# Antibody variants against an HxlR-type helix-turn-helix protein

Our target was an HTH hxlR-type domain-containing protein: MSEDRHVLPECHVARFLAVLEGPWATLIVRELLSGPKRFTELRAGLPGISPKTLSARLKRLEETRLVTRTSYPEVPPRVEYELTPAGARLERVLAAMAEWAERDLPREIPVPA

We began with this antibody Fv: VH: QVQLVQSGAEVKKPGSSVKVSCKASGYTSTNQKFEWVRQAPGQGLEWMGIILSKYNDADYNQRFKGRVTITADESTSTAYMELSSLRSEDTAVYYCARRRGVRHRGLPLWGQGTLVTVSS VL: DIVMTQTPLSLSVTPGQPASISCRSSQSRVNLFLPPYLHWYLQKPGQSPQLLIYEASNRFSGVPDRFSGSGSGTDFTLKISRVEAEDVGVYYCMQQRLFLRTFGQGTKLEIK

Backbone model:
């Protein structure tokens, strides 16, 4: 993973790939398109994701300013994740990906675990 | 109880800028979300933009692109809207607004409004 | 750009009679990932807007049950079963899509 970052060409597509690595990062963005969610709600919408993986991906998405974390002063405190405006603009990208995959990919594509 | 309190009325000359403030009191989250809406005299409501306060993540109505800057200071729970290159058409009441809680998708909380008058 | 069209733009109603306001979105397709959310506001004379209905049909806290909202997709309706004097003002729909908010032109309600 880290060594692949040194090999990627310097272009905007490569910059994009460096941020949305693997299937989970993009799927987390998709889950947040409908609005803010708590950690447990994100897990429920992404069957098969481990808590460790979800936490790591959320941290990366926050570092890149695609996702933001909000803490509400309740007892106990409520924490939620939400797309930033920049993250929300990925909606068009995800829609294009889904449209292309529906039209142009064979139905029997293996999906990684 | 949550309140949004805005700065006072202003009179400005064409070509100048105005900066309106909006302070949230009574309830604060980290990364507060503020929205700005304006209303010219006798006219309807016009959405201007939104900000998330933690890193000043903002988005704008394209009608105002290049003229509006929305910022926030998380430590004081205060948002700011600055409109530059003012014209007489910018005479309006400027409102800040925000949602309450995670599940609310509307804007139940509104400031009192700030009248900005642009006259030569 | 999305345009929200309200009809009628003005409405004069005898107290106790019903009123109905329509809101139509120019958005011709609903995104599968992100359905648009529609809200209704009342602005009484000299006041800030107040939320009446959120997400098409949910009354906000404290809103009388004579107010109801319905609709989906591109067509939405606000109904007042029996108009009262306190209902005077301008009604706005607002479509929320991601971070974009778009208000309708408003419908002025007056007592006849």
């Amino acid at each position: 993973m880290s060594e692949d970052r040194h090999v990627l060409p310097e272009c905007h597509v490569a910059r994009f790939l460096a941020v949305l690595e693997g299937p989970w990062a993009t799927l987390i963005v998709r889950e947040l398109l409908s609005g803010p969610k708590r950690f447990t709600e994100l897990r429920a919408g992404l069957p098969g994701i481990s808590p460790k993986t979800l936490s790591a991906r959320l941290k990366r998405l926050e570092e890149t300013r695609l996702v933001t974390r909000t803490s509400y002063p309740e007892v106990p405190p409520r924490v939620e994740y939400e797309l930033t405006p920049a993250g929300a603009r990925l909606e068009r990208v995800l829609a294009a990906m889904a449209e292309w995959a529906e039209r142009d990919l064979p139905r029997e594509i293996p999906v990684p675990a | 109880q949550v309140q949004l309190v805005q700065s006072g009325a202003e009179v400005k000359k064409p070509g100048s800028s105005v900066k309106v403030s909006c302070k949230a009191s009574g309830y604060t989250s980290t990364n507060q979300k503020f929205e700005w809406v304006r209303q010219a005299p006798g006219q309807g409501l016009e959405w201007m933009g939104i900000i998330l306060s933690k890193y000043n993540d903002a988005d704008y109505n394209q009608r105002f692109k290049g003229r509006v800057t929305i910022t926030a200071d998380e430590s004081t729970s205060t948002a700011y809207m600055e409109l530059s290159s003012l014209r007489s058409e910018d005479t309006a009441v400027y409102y800040c607004a925000r949602r309450r809680g995670v599940r609310h998708r509307g804007l139940p909380l509104w400031g009192q409004g700030t009248l900005v008058t642009v006259s030569s | 750009d999305i345009v929200m069209t309200q009809t009628p733009l003005s409405l004069s109603v005898t107290p106790g009679q019903p009123a109905s306001i329509s809101c139509r979105s120019s958005q011709s397709r609903v995104n599968l990932f992100l359905p648009p959310y529609l809200h209704w506001y009342l602005q009484k004379p000299g006041q800030s807007p107040q939320l009446l209905i959120y997400e098409a049909s949910n009354r906000f806290s404290g809103v009388p049950d004579r107010f109801s909202g319905s609709g989906s997709g591109t067509d939405f309706t606000l109904k007042i079963s029996r108009v009262e004097a306190e209902d005077v003002g301008v009604y706005y729909c607002m479509q929320q899509r991601l971070f974009l908010r778009t208000f309708g032109q408003g419908t002025k309600l007056e007592i006849k």

Let's look first at the site. The heavy chain lay across the target's strands and nearby loops, around Tyr72, Glu82 and Pro85, while the light chain met target helices at Leu33, Ala88 and Glu91. Numbering runs sequentially along each chain.

Every structure here, and every verdict on whether a mutation strengthened, weakened or maintained binding, came from computation rather than measurement. Each variant was made from, and compared with, the best design so far, the incumbent.

## 1. Light phenylalanine 99 to glutamine

This variant was a better predicted binder and became the incumbent. The ring had rested against target Leu83, Thr84, Pro85 and Ala88; glutamine kept only the last two. Among other shifts, heavy Asn31 moved its hydrogen bond from target Thr68 to Thr70, and heavy Asp57 gained a salt bridge to target Arg89. Perhaps the slimmer side chain let the heavy chain settle more favorably.

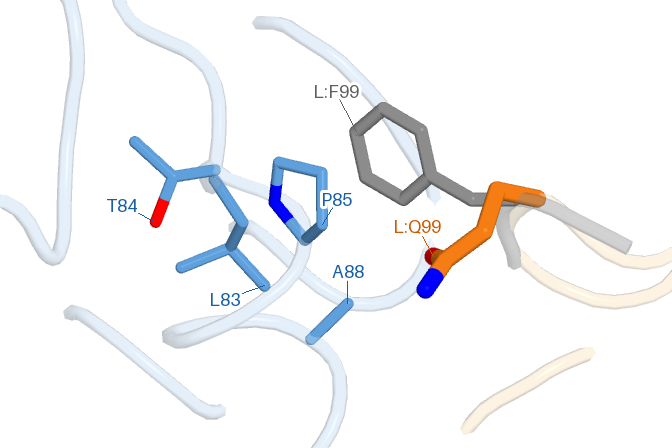
Light phenylalanine 99 (gray) to glutamine (orange), with target Leu83, Thr84, Pro85 and Ala88 in blue. Dashes in these pictures mark polar contacts in a single prediction; the text follows the consensus of the predictions, so the two can differ.

## 2. Heavy tyrosine 27 to asparagine

The ranking hardly moved, and the incumbent stayed. Tyrosine had only grazed target Pro73, and asparagine made no lasting contact, so there was apparently little to lose.

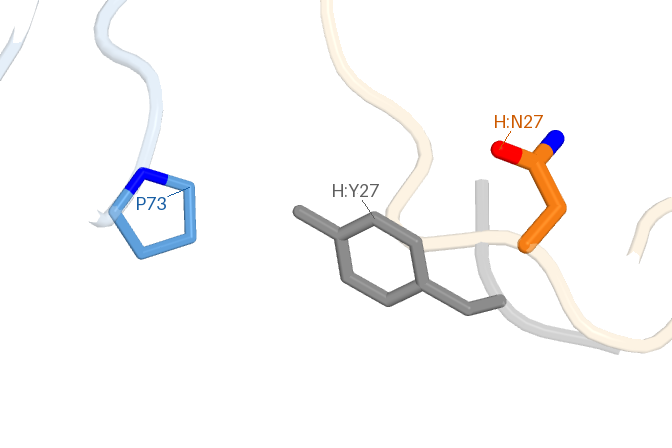
Heavy tyrosine 27 to asparagine, with target Pro73.

## 3. Heavy tyrosine 27 to phenylalanine

This too ranked about level and was not kept. Phenylalanine preserved the ring but had no consistent target partner. Taken together, the two mutations suggested that neither hydroxyl nor ring mattered much here.

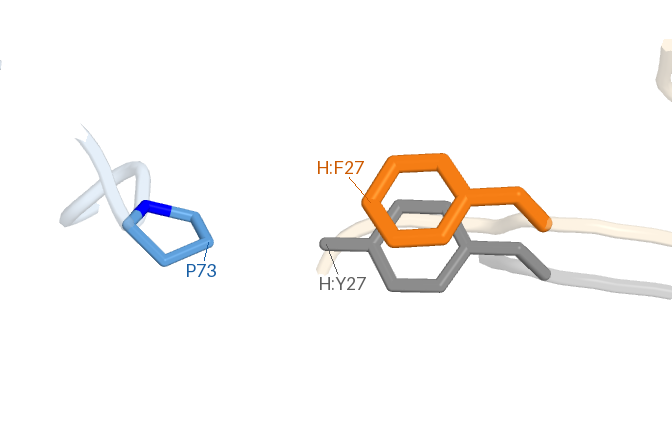
Heavy tyrosine 27 to phenylalanine, with target Pro73.

## 4. Heavy alanine 58 to arginine

The calculation disfavored this one, so alanine remained. A faint contact with target Arg89 became a hydrogen bond from the new residue's backbone, while heavy Arg103 lost its packing against target Pro36. Extra positive charge near target Arg89 may have been unwelcome, but the contacts gave no clear explanation.

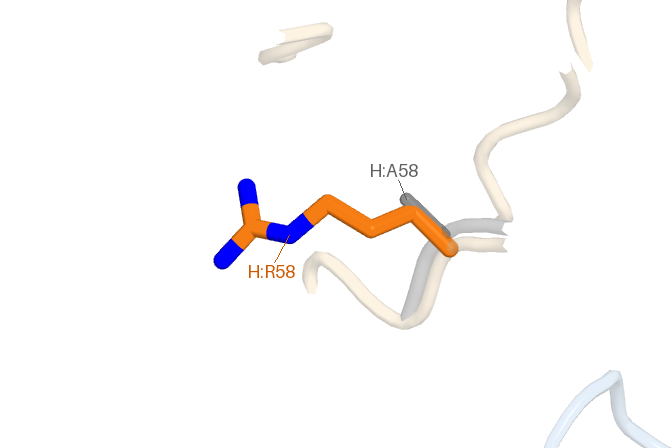
Heavy alanine 58 to arginine, with no target residue near enough to draw.

## 5. Heavy arginine 103 to glycine

The variant ranked lower and was dropped. Although close to the like charge of target Arg38, the arginine had formed salt bridges with target Glu41 and Glu80 and packed against Pro36 and Glu80. Glycine held none of these, and neighboring heavy Val102 lost contacts too, including its backbone hydrogen bond to target Tyr72. Lost charge pairing and a floppier loop could both have contributed.

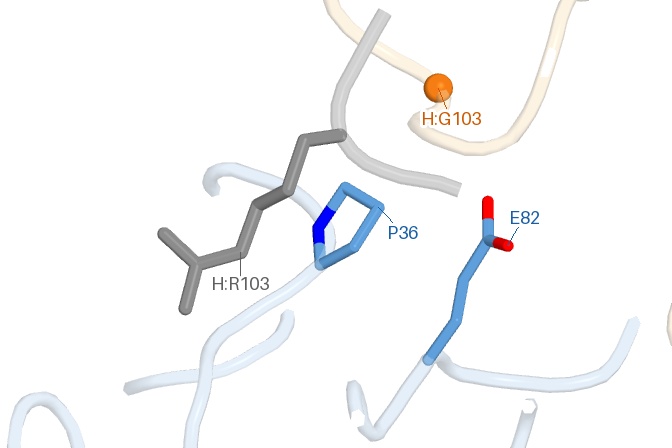
Heavy arginine 103 to glycine, with the old binder laid onto the new pose beside target Pro36 and Glu82.

## 6. Heavy arginine 105 to glutamine

Predicted binding was essentially unchanged, and the incumbent stood. Arginine had donated a hydrogen bond to the backbone of target Ser34, whereas glutamine merely brushed target Pro36. That bond seemed to be worth little, as can happen when water competes for the same groups.

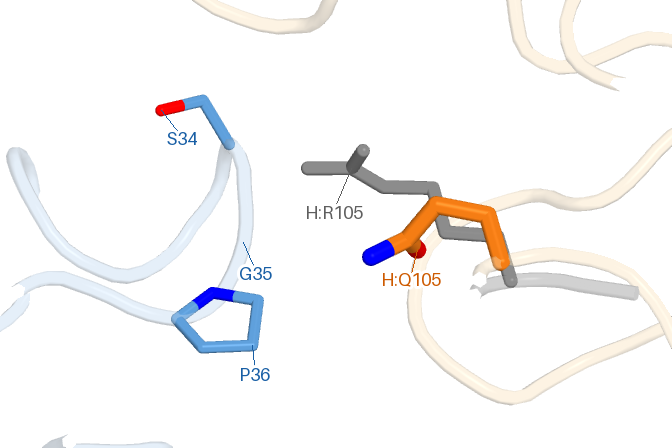
Heavy arginine 105 to glutamine, with target Ser34, Gly35 and Pro36.

## 7. Heavy aspartate 57 to tryptophan

By the model, this variant was far less likely to bind, and it was discarded. Aspartate had packed against target Pro85 and Ala86, hydrogen-bonded to the Ala86 backbone and paired with Arg89. A bulky, neutral indole probably could not fill that role. The variant had no reliable predicted pose, however, so its contacts were unknown.

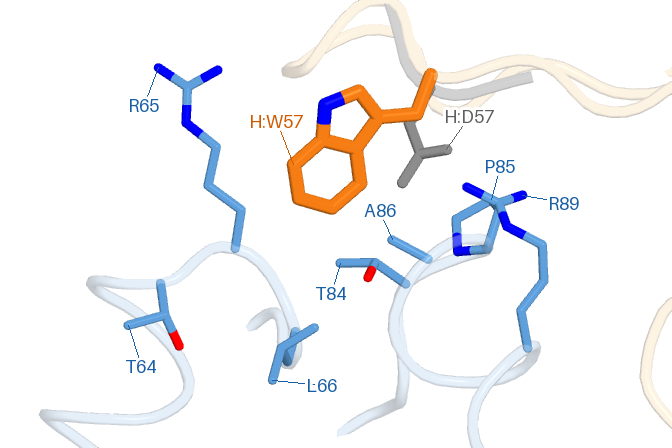
Heavy aspartate 57 to tryptophan, laid onto the earlier design's pose among target residues including Arg65, Pro85, Ala86 and Arg89.

## 8. Heavy threonine 30 to asparagine

Here we had a near tie, leaving the incumbent in place. Both small polar side chains only skimmed target Thr70, consistent with a peripheral position.

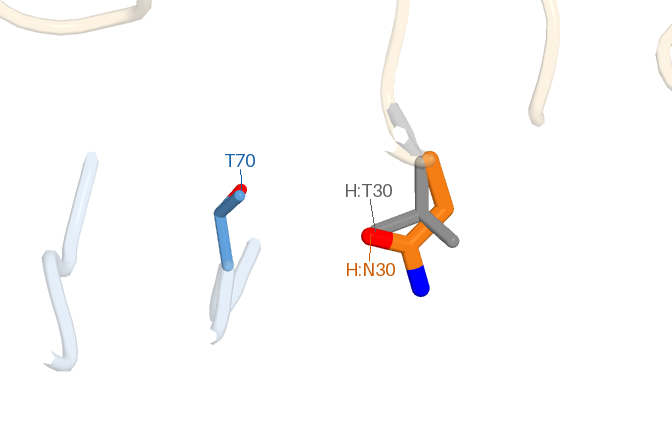
Heavy threonine 30 to asparagine, with target Thr70.

## 9. Heavy glycine 101 to aspartate

The calculation favored this mutation, and it was carried forward. Glycine had scarcely reached target Tyr72. Aspartate packed against that ring and formed a salt bridge with target Arg78. These gains apparently outweighed heavy Val102's lost packing against target Thr70 and Glu82.

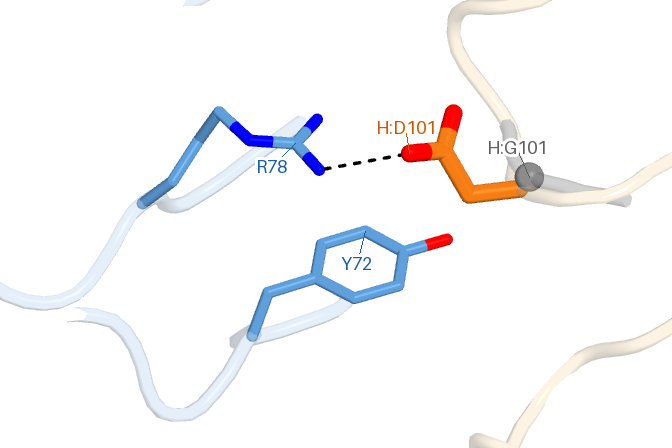
Heavy glycine 101 to aspartate, with target Tyr72 and Arg78.

## 10. Heavy asparagine 31 to threonine

This variant ranked alongside the incumbent and did not replace it. Threonine retained the packing against target Thr68 and the hydrogen bond to Thr70, but lost the bond to the Arg69 backbone. Its hydroxyl seemed an adequate stand-in for the amide.

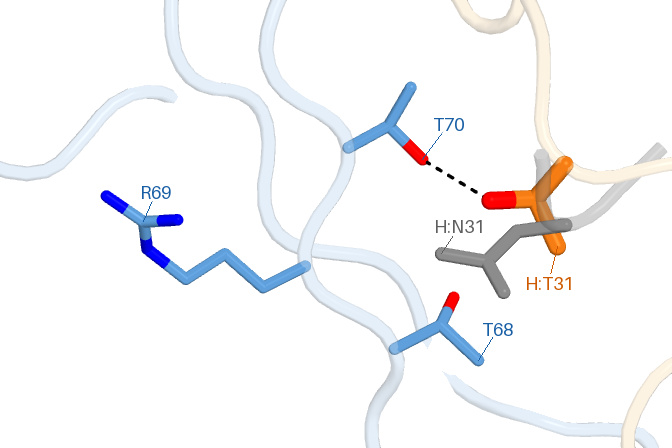
Heavy asparagine 31 to threonine, with target Thr68, Arg69 and Thr70.

## 11. Heavy valine 102 to tyrosine

The result was a poorer predicted binder, so valine stayed. Valine had nestled against target Pro36, Tyr72 and Glu80, with its backbone hydrogen-bonded to Tyr72. Tyrosine traded both Tyr72 contacts for packing against target Arg78. Notice that two neighboring salt bridges also vanished: heavy Asp101 to target Arg78, and heavy Arg103 to target Glu41. The large ring may have displaced the loop.

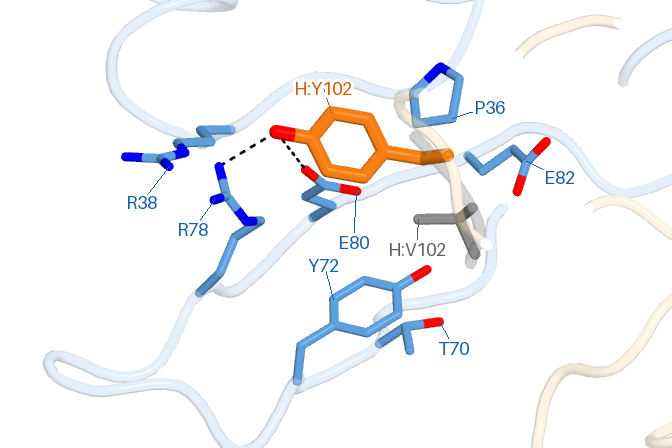
Heavy valine 102 to tyrosine, with target residues including Pro36, Tyr72, Arg78 and Glu80.

## 12. Heavy aspartate 57 to proline

This ranked far worse and was set aside. Once again, the complex could not be modelled with confidence. Proline restricts the backbone and has no carboxylate to offer target Ala86 and Arg89. With two such different replacements faring badly, the likeliest shared cause was loss of aspartate's polar contacts.

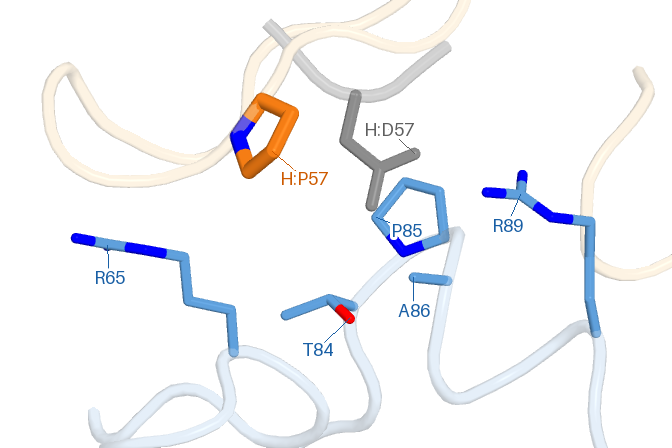
Heavy aspartate 57 to proline, with target Arg65, Thr84, Pro85, Ala86 and Arg89.

## 13. Light leucine 34 to alanine

The variant ranked higher and took over as incumbent. Leucine had pressed against target Glu91, while alanine made only glancing contact with target Leu33 and Glu91. Removing greasy bulk beside a carboxylate may have helped, though no substantial new contact explained the gain.

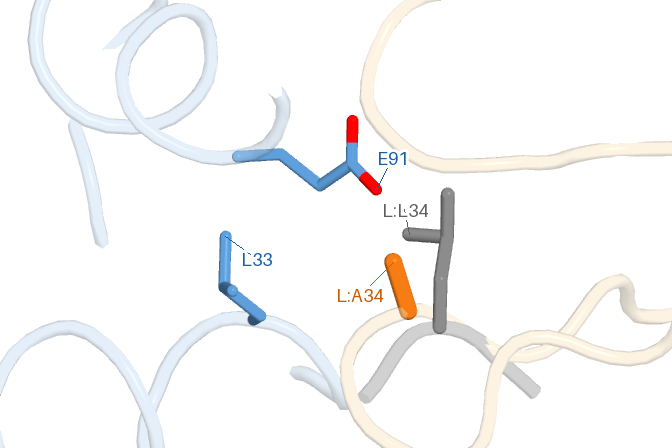
Light leucine 34 to alanine, with target Leu33 and Glu91.

## 14. Light glutamine 99 to phenylalanine

This reversal ranked lower, and glutamine was retained. The ring regained target Leu83 and Thr84, and heavy Asn31 switched its hydrogen bond from target Thr70 back to Thr68. So in both directions, broader packing here went with poorer predicted binding, possibly through its effect on the heavy chain's placement.

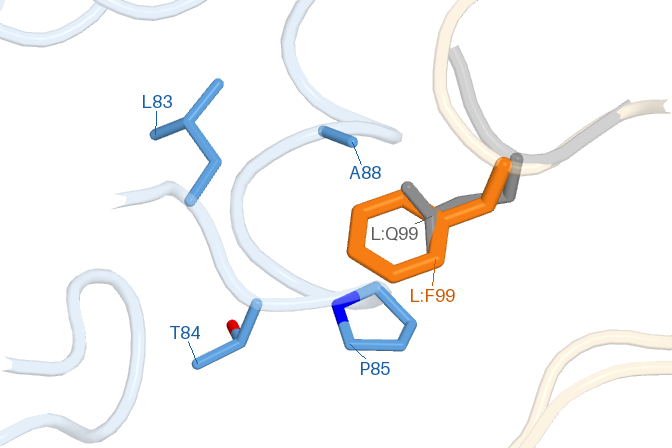
Light glutamine 99 to phenylalanine, with target Leu83, Thr84, Pro85 and Ala88.

## 15. Heavy arginine 105 to asparagine

The calculation showed no real preference, and the incumbent held. Asparagine gave up the hydrogen bond to the backbone of target Ser34 and found no stable substitute. As with glutamine, that bond looked dispensable.

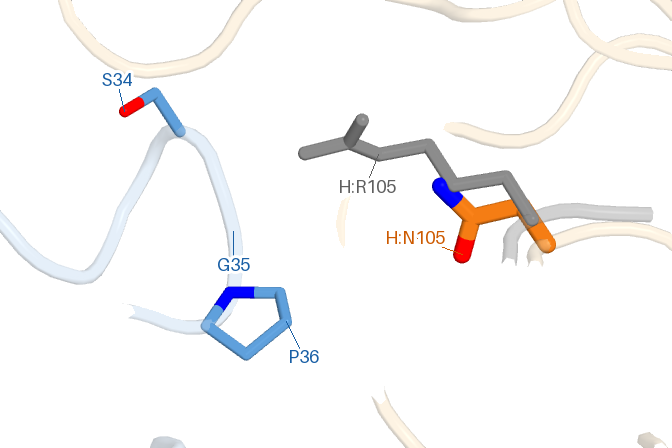
Heavy arginine 105 to asparagine, with target Ser34, Gly35 and Pro36.

## What the predictions favored

The best design was variant 13, which combined light Gln99, heavy Asp101 and light Ala34. It ranked far above the start and had a confidently predicted interface.

Here is its sequence: VH: QVQLVQSGAEVKKPGSSVKVSCKASGYTSTNQKFEWVRQAPGQGLEWMGIILSKYNDADYNQRFKGRVTITADESTSTAYMELSSLRSEDTAVYYCARRRDVRHRGLPLWGQGTLVTVSS VL: DIVMTQTPLSLSVTPGQPASISCRSSQSRVNLFAPPYLHWYLQKPGQSPQLLIYEASNRFSGVPDRFSGSGSGTDFTLKISRVEAEDVGVYYCMQQRLQLRTFGQGTKLEIK

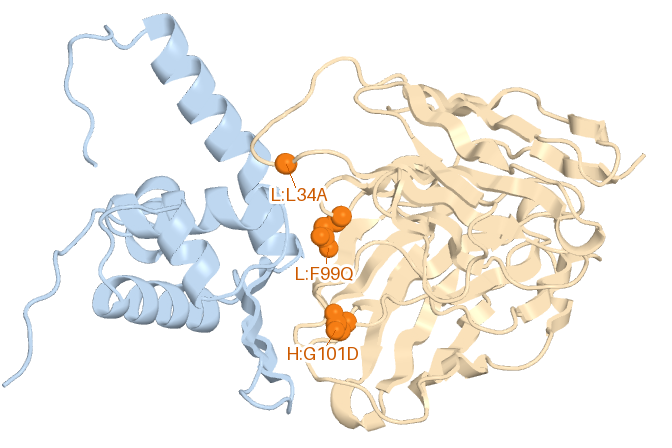
The final complex, with the target pale blue, the binder pale orange and side chains that differ from the start as orange spheres.

So what did this target want? Much of the modelled interface rested on complementary charges. Heavy Lys33 and Arg99 paired with target Glu82, heavy Asp59 with target Arg89, and light Arg97 with target Glu91, while light Phe33 and Leu98 supplied hydrophobic packing around target Leu33. None of those positions was varied.

Among those that were, the predictions most strongly favored aspartate at heavy 57, facing target Arg89 and the Ala86 backbone. They also favored aspartate at heavy 101 for target Arg78, and compact valine at heavy 102. Arginine beat glycine at heavy 103, although its salt bridges were absent from the final model. On the light chain, less bulk was preferred, with glutamine at 99 and alanine at 34. Heavy 27, 30, 31 and 105 tolerated the replacements tried.

The predictions argued against replacing heavy Asp57, putting arginine at heavy 58, or placing aromatic rings at heavy 102 and light 99, even where a ring touched more of the target.